# Antibody mutations against a gamma-butyrobetaine hydroxylase-like domain

The target was a gamma-butyrobetaine hydroxylase-like N-terminal domain-containing protein from Chloroflexota. Its binding site consisted mainly of beta strands and their adjoining loops, mixing hydrophobic and charged side chains with accessible backbone.

Target sequence: MIRIYFGQHIKIQEQILNRLSIDKVGLYRNKILIRWNDGKECTYDSRELRISCQCAECVEEWSNRKLLDPATVPNDLEVEDHLMIGNYAIQFLWSDGHFTGIFPFNVLYELCP

The starting binder was an antibody Fv: VH: QVQLVQSGAEVKKPGSSVKVSCKASGGSLSNYVLSWVRQAPGQGLEWMGWIFPTYGSTNYAQKFQGRVIITADESSNTAYMELNSLKSEDTAVYYCAKRIFRPPDGKGVPRTHRLDIWGQGTMVTVSS VL: DIVLTQTPLSLPVSLGDQASISCRSSQSHDEEDEITFLHWYLQKPGQSPKLLIYKVSNRASGVPDRFSGSGSGTDFTLKISRVEAEDLGVYFCSQKDDEQRYTFGAGTKLELK

The predicted pose of the binder on its target:
């Protein structure tokens, strides 16, 4: 009983962990469109996504305390560019010059409005 | 002022490998991506790949997949491009190039201005 | 991979002429307000390439306003309103594709008649 459950559990977890990946990224200055490999389409507001950055400049690593003050992020913030980081995350270049943040795909997927 | 200084010219035999260096000064190598681009004599520009040194992420042109390795060393602020199994067609000037953003120049000007900085080029000659 | 087709391959001019260089992309960019990563470079004899125009129409730092870029869909144009001696050289268009790889056009040589 436990062995049958354990084997099926591992197989299900492997299927769940089988790569969430991005099929398309569309940058529209104030919006970011992502189509995921499961067909889901997400449209992220650039400023809201910028404010949610989790890099060491925006969030204190050991406490998760927010270092970024949202008031310092321009109301007209835009996305400038993006890069895929390996096969697990995406990095954005923001119009305020911020580039150090990455978004793991699972985090970005969960942030879908 | 950010500058990219490349290693000197090399003469190589077919079947060997070359490793060209690109040292950044006046700024961090980790500031966004660095690309390698080559130009055969009398020919156009050919993009080879890029590296984002902060995360070690790379992307290679399909033509060079399996033959090119792009790396970075934070401690020496230097990027490298290694091209294996050299052929005479690999004779070219090899450039590193880096996209640089400039921070906002003051209040009321929030946008970053983009600059590209290119190394001086490294001539690699592949001949018997 | 994207194919970028430049025309003409050679463009003879007199100083003071207008010049127009075309770049046609095999990838369409018909989406309204979507950012297109189409760039223009100038390589003067014996020099490294230098960025002139990024994202279709934005002049790089220090580039004179006699240079302008335009276009949409598959067709992009670099214009020089009044050619000066320092404008002579080879012009390349470049584009980032959906795989975040770059491609260059074959180049257009701007030269004196």
């Amino acid at each position: 009983m436990i062995r049958i459950y354990f084997g099926q559990h591992i197989k299900i977890q492997e299927q769940i962990l089988n790569r969430l990946s991005i099929d398309k990224v569309g940058l529209y200055r104030n919006k970011i469109l992502i189509r995921w490999n499961d067909g889901k389409e997400c449209t992220y507001d650039s400023r809201e996504l910028r404010i949610s950055c989790q890099c060491a400049e925006c969030v204190e690593e050991w406490s998760n305390r927010k270092l970024l003050d949202p008031a310092t992020v321009p109301n007209d913030l835009e996305v400038e560019d993006h890069l895929m980081i390996g096969n697990y995350a995406i990095q954005f270049l923001w119009s305020d010059g911020h580039f150090t943040g990455i978004f793991p795909f699972n985090v970005l997927y969960e942030l879908c409005p | 002022q950010v500058q990219l200084v490349q290693s000197g010219a090399e003469v190589k035999k077919p079947g060997s490998s070359v490793k060209v260096s690109c040292k950044a000064s006046g700024g961090s190598l980790s500031n966004y991506v660095l690309s390698w681009v080559r130009q055969a004599p009398g020919q156009g520009l050919e993009w080879m790949g890029w590296i984002f040194p902060t995360y070690g992420s790379t992307n290679y042109a399909q033509k060079f997949q399996g033959r090119v390795i792009i790396t970075a060393d934070e401690s020496s602020n230097t990027a490298y491009m290694e091209l294996n199994s050299l052929k005479s067609e690999d004779t070219a000037v090899y450039y590193c190039a880096k996209r640089i953003f400039r921070p906002p120049d003051g209040k009321g000007v929030p946008r970053t201005h983009r600059l590209d900085i290119w190394g001086q080029g490294t001539m690699v000659t592949v001949s018997s | 991979d994207i194919v970028l087709t430049q025309t003409p391959l050679s463009l003879p001019v007199s100083l003071g002429d207008q010049a127009s260089i075309s770049c046609r992309s095999s990838q369409s960019h018909d989406e309204e307000d979507e950012i297109t990563f189409l760039h223009w470079y100038l390589q003067k004899p014996g020099q490294s390439p230098k960025l002139l125009i990024y994202k279709v129409s934005n002049r790089a730092s220090g580039v004179p306003d006699r240079f302008s870029g335009s276009g949409s869909g598959t067709d992009f144009t670099l214009k020089i309103s009044r050619v000066e001696a320092e404008d002579l050289g080879v012009y390349f268009c470049s584009q980032k594709d959906d795989e975040q790889r770059y491609t260059f056009g074959a180049g257009t040589k701007l030269e004196l008649k």

Heavy- and light-chain residues carry the prefixes H: and L:, while target residues have none. Numbering is sequential along each chain and follows no antibody scheme. All structures and binding effects were model predictions, and experiments might show otherwise. Each trial was made from, and compared with, the best design so far, called the working design.

## Trial 1: F to V at position L:37

Changing F to V at position L:37, in CDR-L1, was predicted to impair binding severely. The phenylalanine had rested against L27, E80 and D81, whereas valine reached only D81. Hydrogen bonds from L:K55 and L:Q100 to the target backbone also disappeared. The broad ring probably filled a space that valine could not, and the starting design was kept.

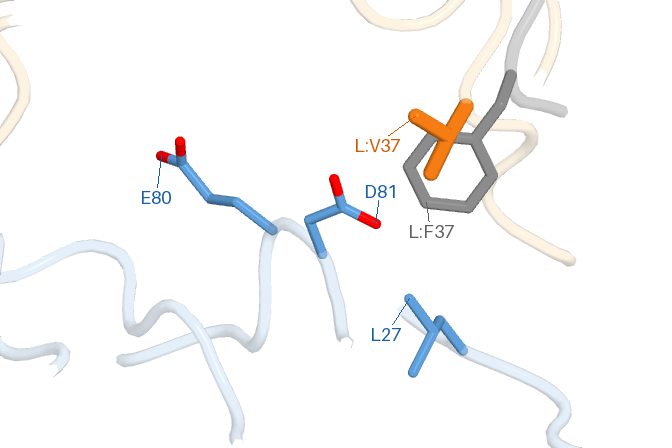
F to V at position L:37 beside L27, E80 and D81, with the old side chain gray, the new one orange and target residues blue. The close-ups each come from a single predicted structure, whose polar contacts are dashed; the discussion ignores those that don't recur across predictions.

## Trial 2: Y to S at position H:32 and Y to N at position L:102

The pair Y to S at position H:32 and Y to N at position L:102 ranked about level with the working design and was not retained. In CDR-H1, H:Y32 had hydrogen bonded to D81 and lain against L83 and L93, while L:Y102 in CDR-L3 only grazed D81. Neither replacement held a steady contact. The contacts did not explain why this loss cost so little.

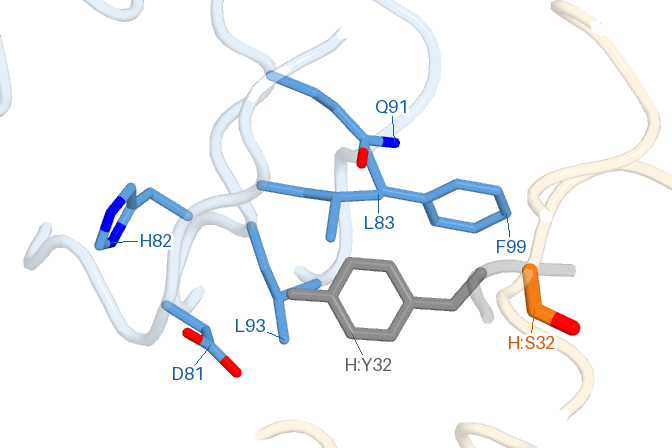
Y to S at position H:32, near D81, L83 and L93.

## Trial 3: S to L at position H:57 and F to V at position H:101

Combining S to L at position H:57 with F to V at position H:101 left predicted binding essentially unchanged. In CDR-H2, leucine kept the serine's contact with I85 but could not make its hydrogen bond to the M84 backbone. In CDR-H3, valine still touched the target's F99 and traded G97 for L93. The mutations may have been individually mild or mutually offsetting, and neither was kept.

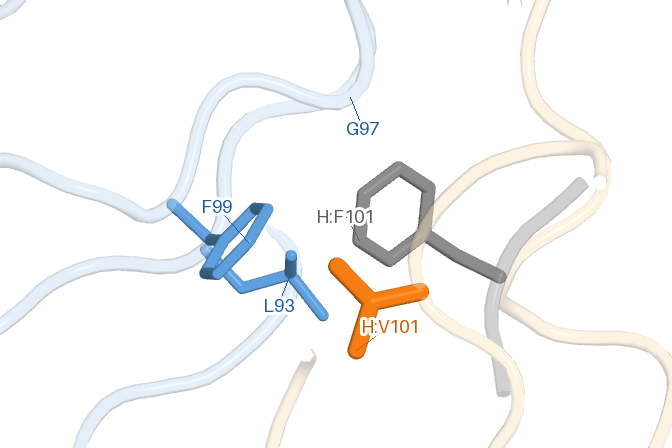
F to V at position H:101, with the target's L93, G97 and F99.

## Trial 4: T to I at position H:112

With T to I at position H:112, the design ranked much as before. This CDR-H3 threonine had no steady target contact, and isoleucine merely brushed W94, S95 and G97. The added hydrophobic surface probably buried too little to matter, so threonine stayed.

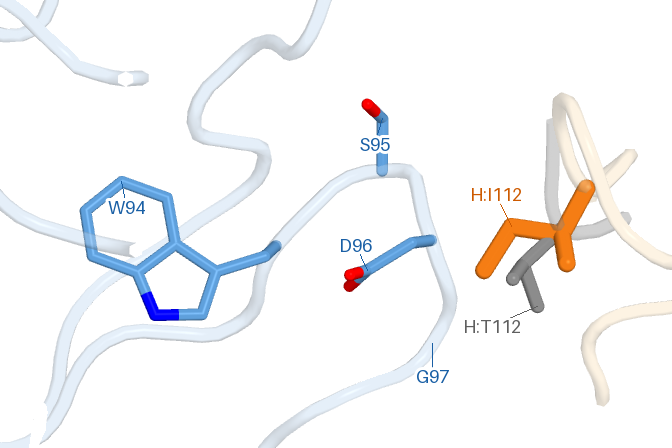
T to I at position H:112, near W94, S95 and G97.

## Trial 5: E to F at position L:99

The mutation E to F at position L:99, in CDR-L3, was predicted to stabilize the complex. The glutamate had made no lasting contact, but phenylalanine settled against M84, whose flexible, nonpolar side chain suits an aromatic partner. L:E34 also gained a salt bridge with K24 and L:D98 a hydrogen bond to the V25 backbone, although L:K96 lost its bond to the H82 backbone. Covering M84 plausibly drove the gain, and this became the working design.

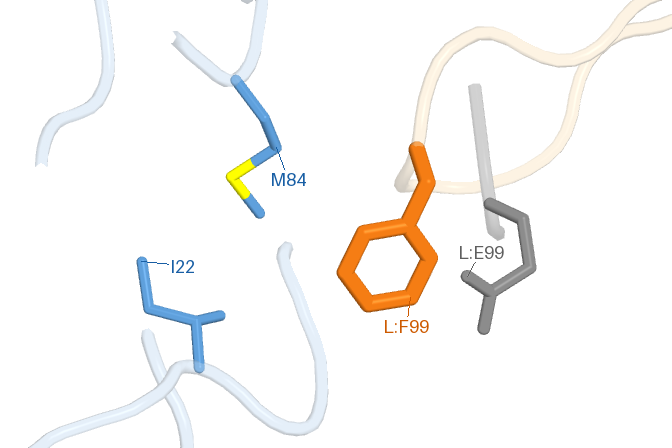
E to F at position L:99, beside I22 and M84.

## Trial 6: I to V at position L:35

Replacing I with V at position L:35, in CDR-L1, ranked lower. Both residues formed a backbone-to-backbone hydrogen bond with L27 and touched its side chain, but only isoleucine reached R29. L:Q100 also lost a hydrogen bond to H82. The extra carbon of isoleucine apparently provided useful packing, and the mutation was dropped.

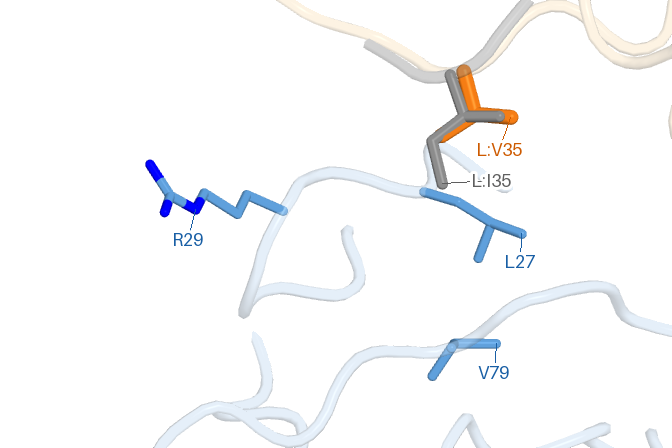
I to V at position L:35, with L27, R29 and V79.

## Trial 7: I to R at position L:35

Changing I to R at position L:35 was predicted to destabilize the complex strongly. Arginine preserved the backbone bond with L27 and added a salt bridge with E78 and hydrogen bonds to the Y28 and V79 backbones. However, the packing against L27 and R29 vanished, as did the contacts of L:E34 with K24 and Y28 and a salt bridge between H:R111 and D76.

Together with the valine result, this suggested that a close nonpolar fit mattered more here than extra polar bonds. Isoleucine remained.

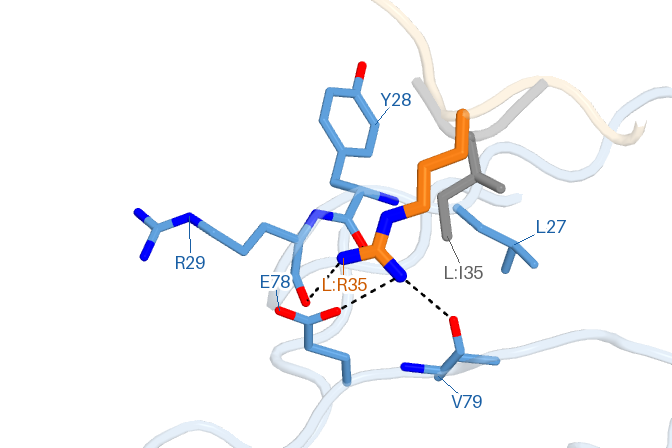
I to R at position L:35, among L27, Y28, R29, E78 and V79.

## Trial 8: Q to N at position L:100

Shortening Q to N at position L:100, in CDR-L3, was predicted to improve binding. Glutamine had hydrogen bonded to both the backbone and side chain of H82 and touched H82 and L83. Asparagine stayed against L83 and bonded to the backbones of H82 and M84, while L:K96 recovered its bond to the H82 backbone. The shorter amide probably matched the spacing of this strand better. It was carried forward alongside L:F99.

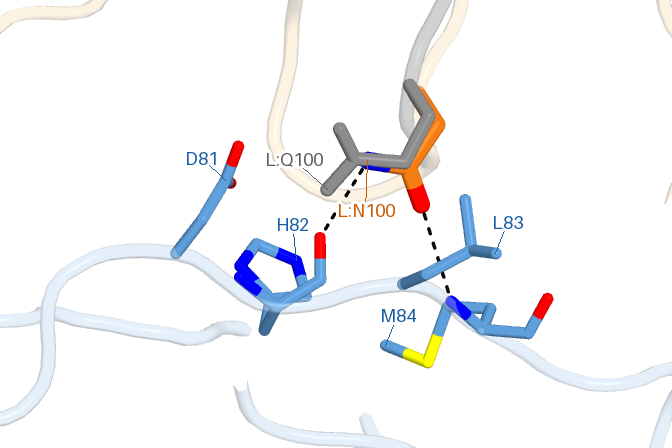
Q to N at position L:100, alongside D81, H82, L83 and M84.

## Trial 9: R to Y at position H:99 and F to Y at position L:99

Together, R to Y at position H:99 and F to Y at position L:99 produced no clear change in rank. The CDR-H3 arginine's salt bridge with D81 was lost, and its replacement found no steady partner. L:Y99 still covered M84 and added a hydrogen bond to the I22 backbone. The binder also shifted, bringing the H:H113 backbone into a hydrogen bond with D81. These gains may have offset the lost bridge, but the pair was not adopted.

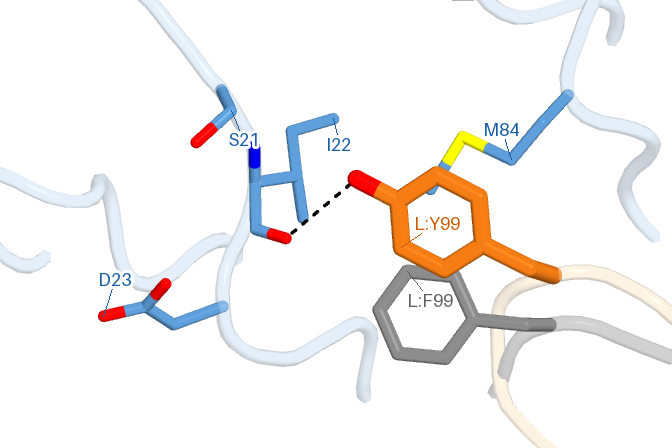
F to Y at position L:99, near I22, D23 and M84.

## Trial 10: F to R at position L:37

The design with F to R at position L:37 ranked far lower and was set aside. Arginine formed a salt bridge with D81 and a hydrogen bond to H82, but gave up the ring's packing against L27, E80 and D81. As with valine, the likely cost was the loss of a broad, flat surface, which charge pairing did not repay.

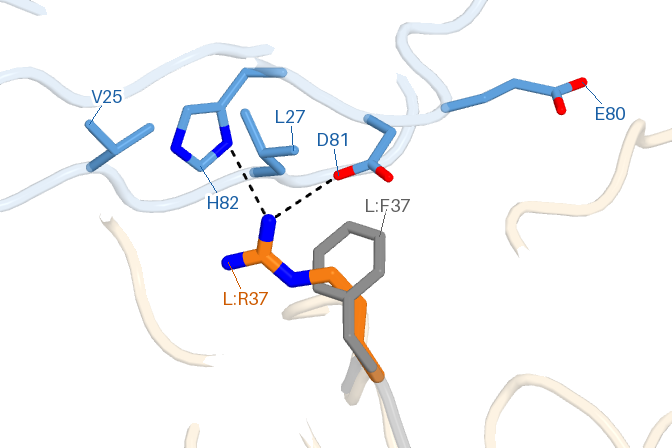
F to R at position L:37, with L27, E80, D81 and H82.

## Trial 11: K to Q at position L:96 and F to Y at position L:99

Pairing K to Q at position L:96 with F to Y at position L:99 had little predicted effect on binding. The CDR-L3 lysine had formed a salt bridge with D81 and a hydrogen bond to the H82 backbone, whereas neutral glutamine only skimmed those residues. L:Y99 again touched M84 and bonded to the I22 backbone. Because tyrosine was never tried alone, compensation could not be distinguished from simple tolerance. The working design stood.

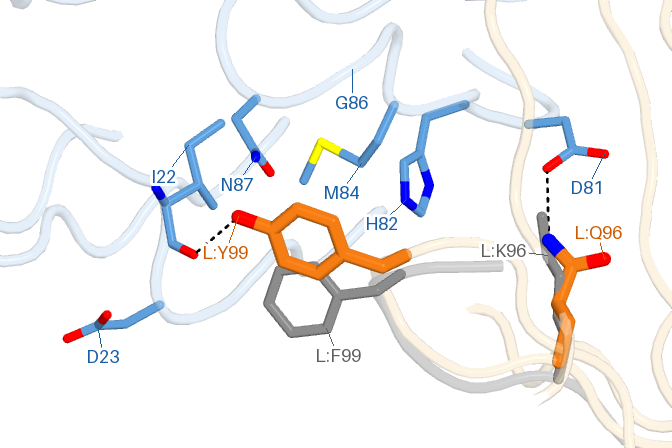
K to Q at position L:96 and F to Y at position L:99, with I22, D81, H82 and M84.

## Trial 12: T to L at position H:54

The mutation T to L at position H:54 neither raised nor lowered the rank appreciably. Although it lay in CDR-H2, neither residue made steady contact with the target. Leucine presumably had nothing to bury against, and it was not kept.

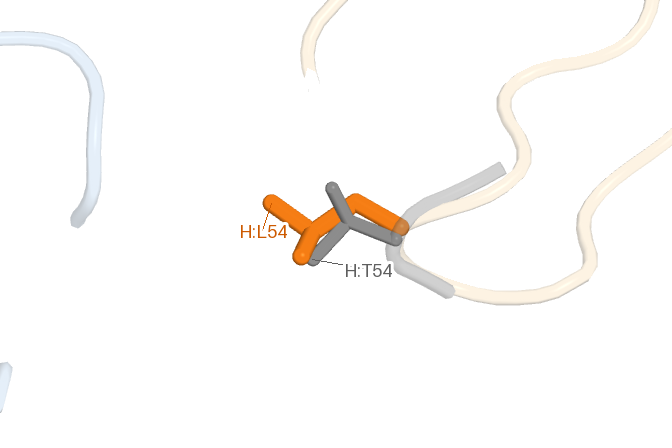
T to L at position H:54, with no target residue close enough to be drawn.

## Trial 13: P to K at position H:103

Predicted stability stayed about the same with P to K at position H:103, in CDR-H3. Proline had no steady contact, while lysine reached G97 without forming a salt bridge. Elsewhere, L:E31 gained a hydrogen bond to Y28. These additions seemed too peripheral to count, and proline was retained.

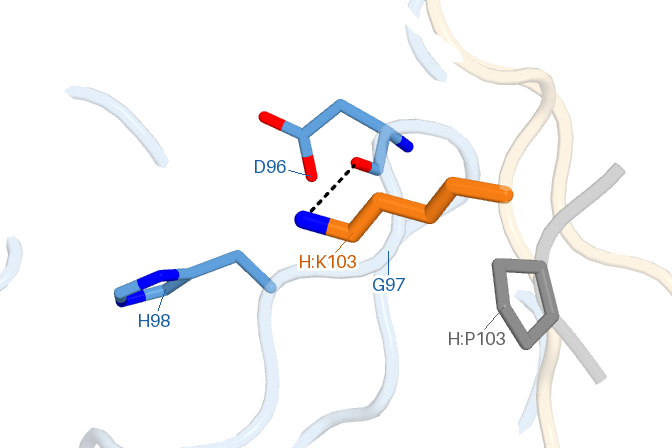
P to K at position H:103, near D96, G97 and H98.

## Trial 14: S to V at position H:57 and K to R at position L:96

The combination of S to V at position H:57 and K to R at position L:96 was predicted to improve binding, and both were kept. The serine, which by then hydrogen bonded to the G86 backbone, gave way to a valine nestled against I85. Arginine maintained the salt bridge with D81 and bonded to the side chain of H82 instead of its backbone.

Valine suits a hydrophobic neighbour, and arginine's guanidinium group can span adjacent polar partners, but neither mutation could be credited alone. Leucine at H:57 had also touched I85, in a pair that brought no gain.

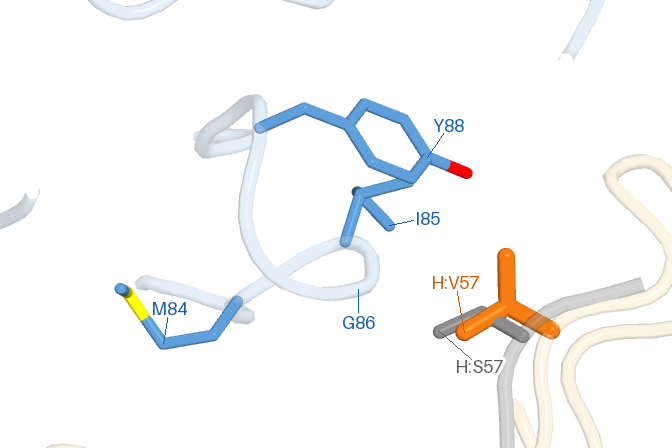
S to V at position H:57, beside M84, I85, G86 and Y88.

## The final design

The best design overall came from trial 14 and ranked far higher than the start, with a confidently predicted interface. It carried S to V at position H:57, K to R at position L:96, E to F at position L:99 and Q to N at position L:100.

Final sequence: VH: QVQLVQSGAEVKKPGSSVKVSCKASGGSLSNYVLSWVRQAPGQGLEWMGWIFPTYGVTNYAQKFQGRVIITADESSNTAYMELNSLKSEDTAVYYCAKRIFRPPDGKGVPRTHRLDIWGQGTMVTVSS VL: DIVLTQTPLSLPVSLGDQASISCRSSQSHDEEDEITFLHWYLQKPGQSPKLLIYKVSNRASGVPDRFSGSGSGTDFTLKISRVEAEDLGVYFCSQRDDFNRYTFGAGTKLELK

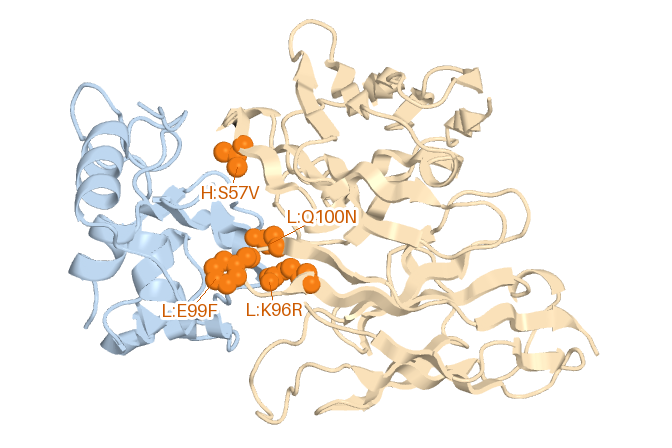
The whole final complex, with the target pale blue, the binder pale orange and side chains that differ from the start shown as orange spheres.

## What the target wants from a binder

The predictions favored close nonpolar packing around L27, supplied by isoleucine at L:35 and phenylalanine at L:37. Smaller or charged replacements are best avoided at both positions: valine and arginine each ranked lower, even when arginine added a salt bridge.

Along the strand from E80 to I85, the models favored an aromatic ring at L:99 over M84 and a short amide at L:100 bonding to the backbone. H:V33, H:W50, H:F52 and H:Y55 covered the hydrophobic patch around L83 and I85 in the final model, although none was varied. Valine at H:57 and arginine at L:96 were favored as a pair.

D81 was met by positive charges at H:99 and L:96, though either could be removed without clear predicted cost when L:Y99 was present. Larger side chains at H:54, H:103 and H:112 offered no predicted advantage. Overall, the predictions favored a well-fitted shape and well-placed backbone hydrogen bonds over simply adding contacts.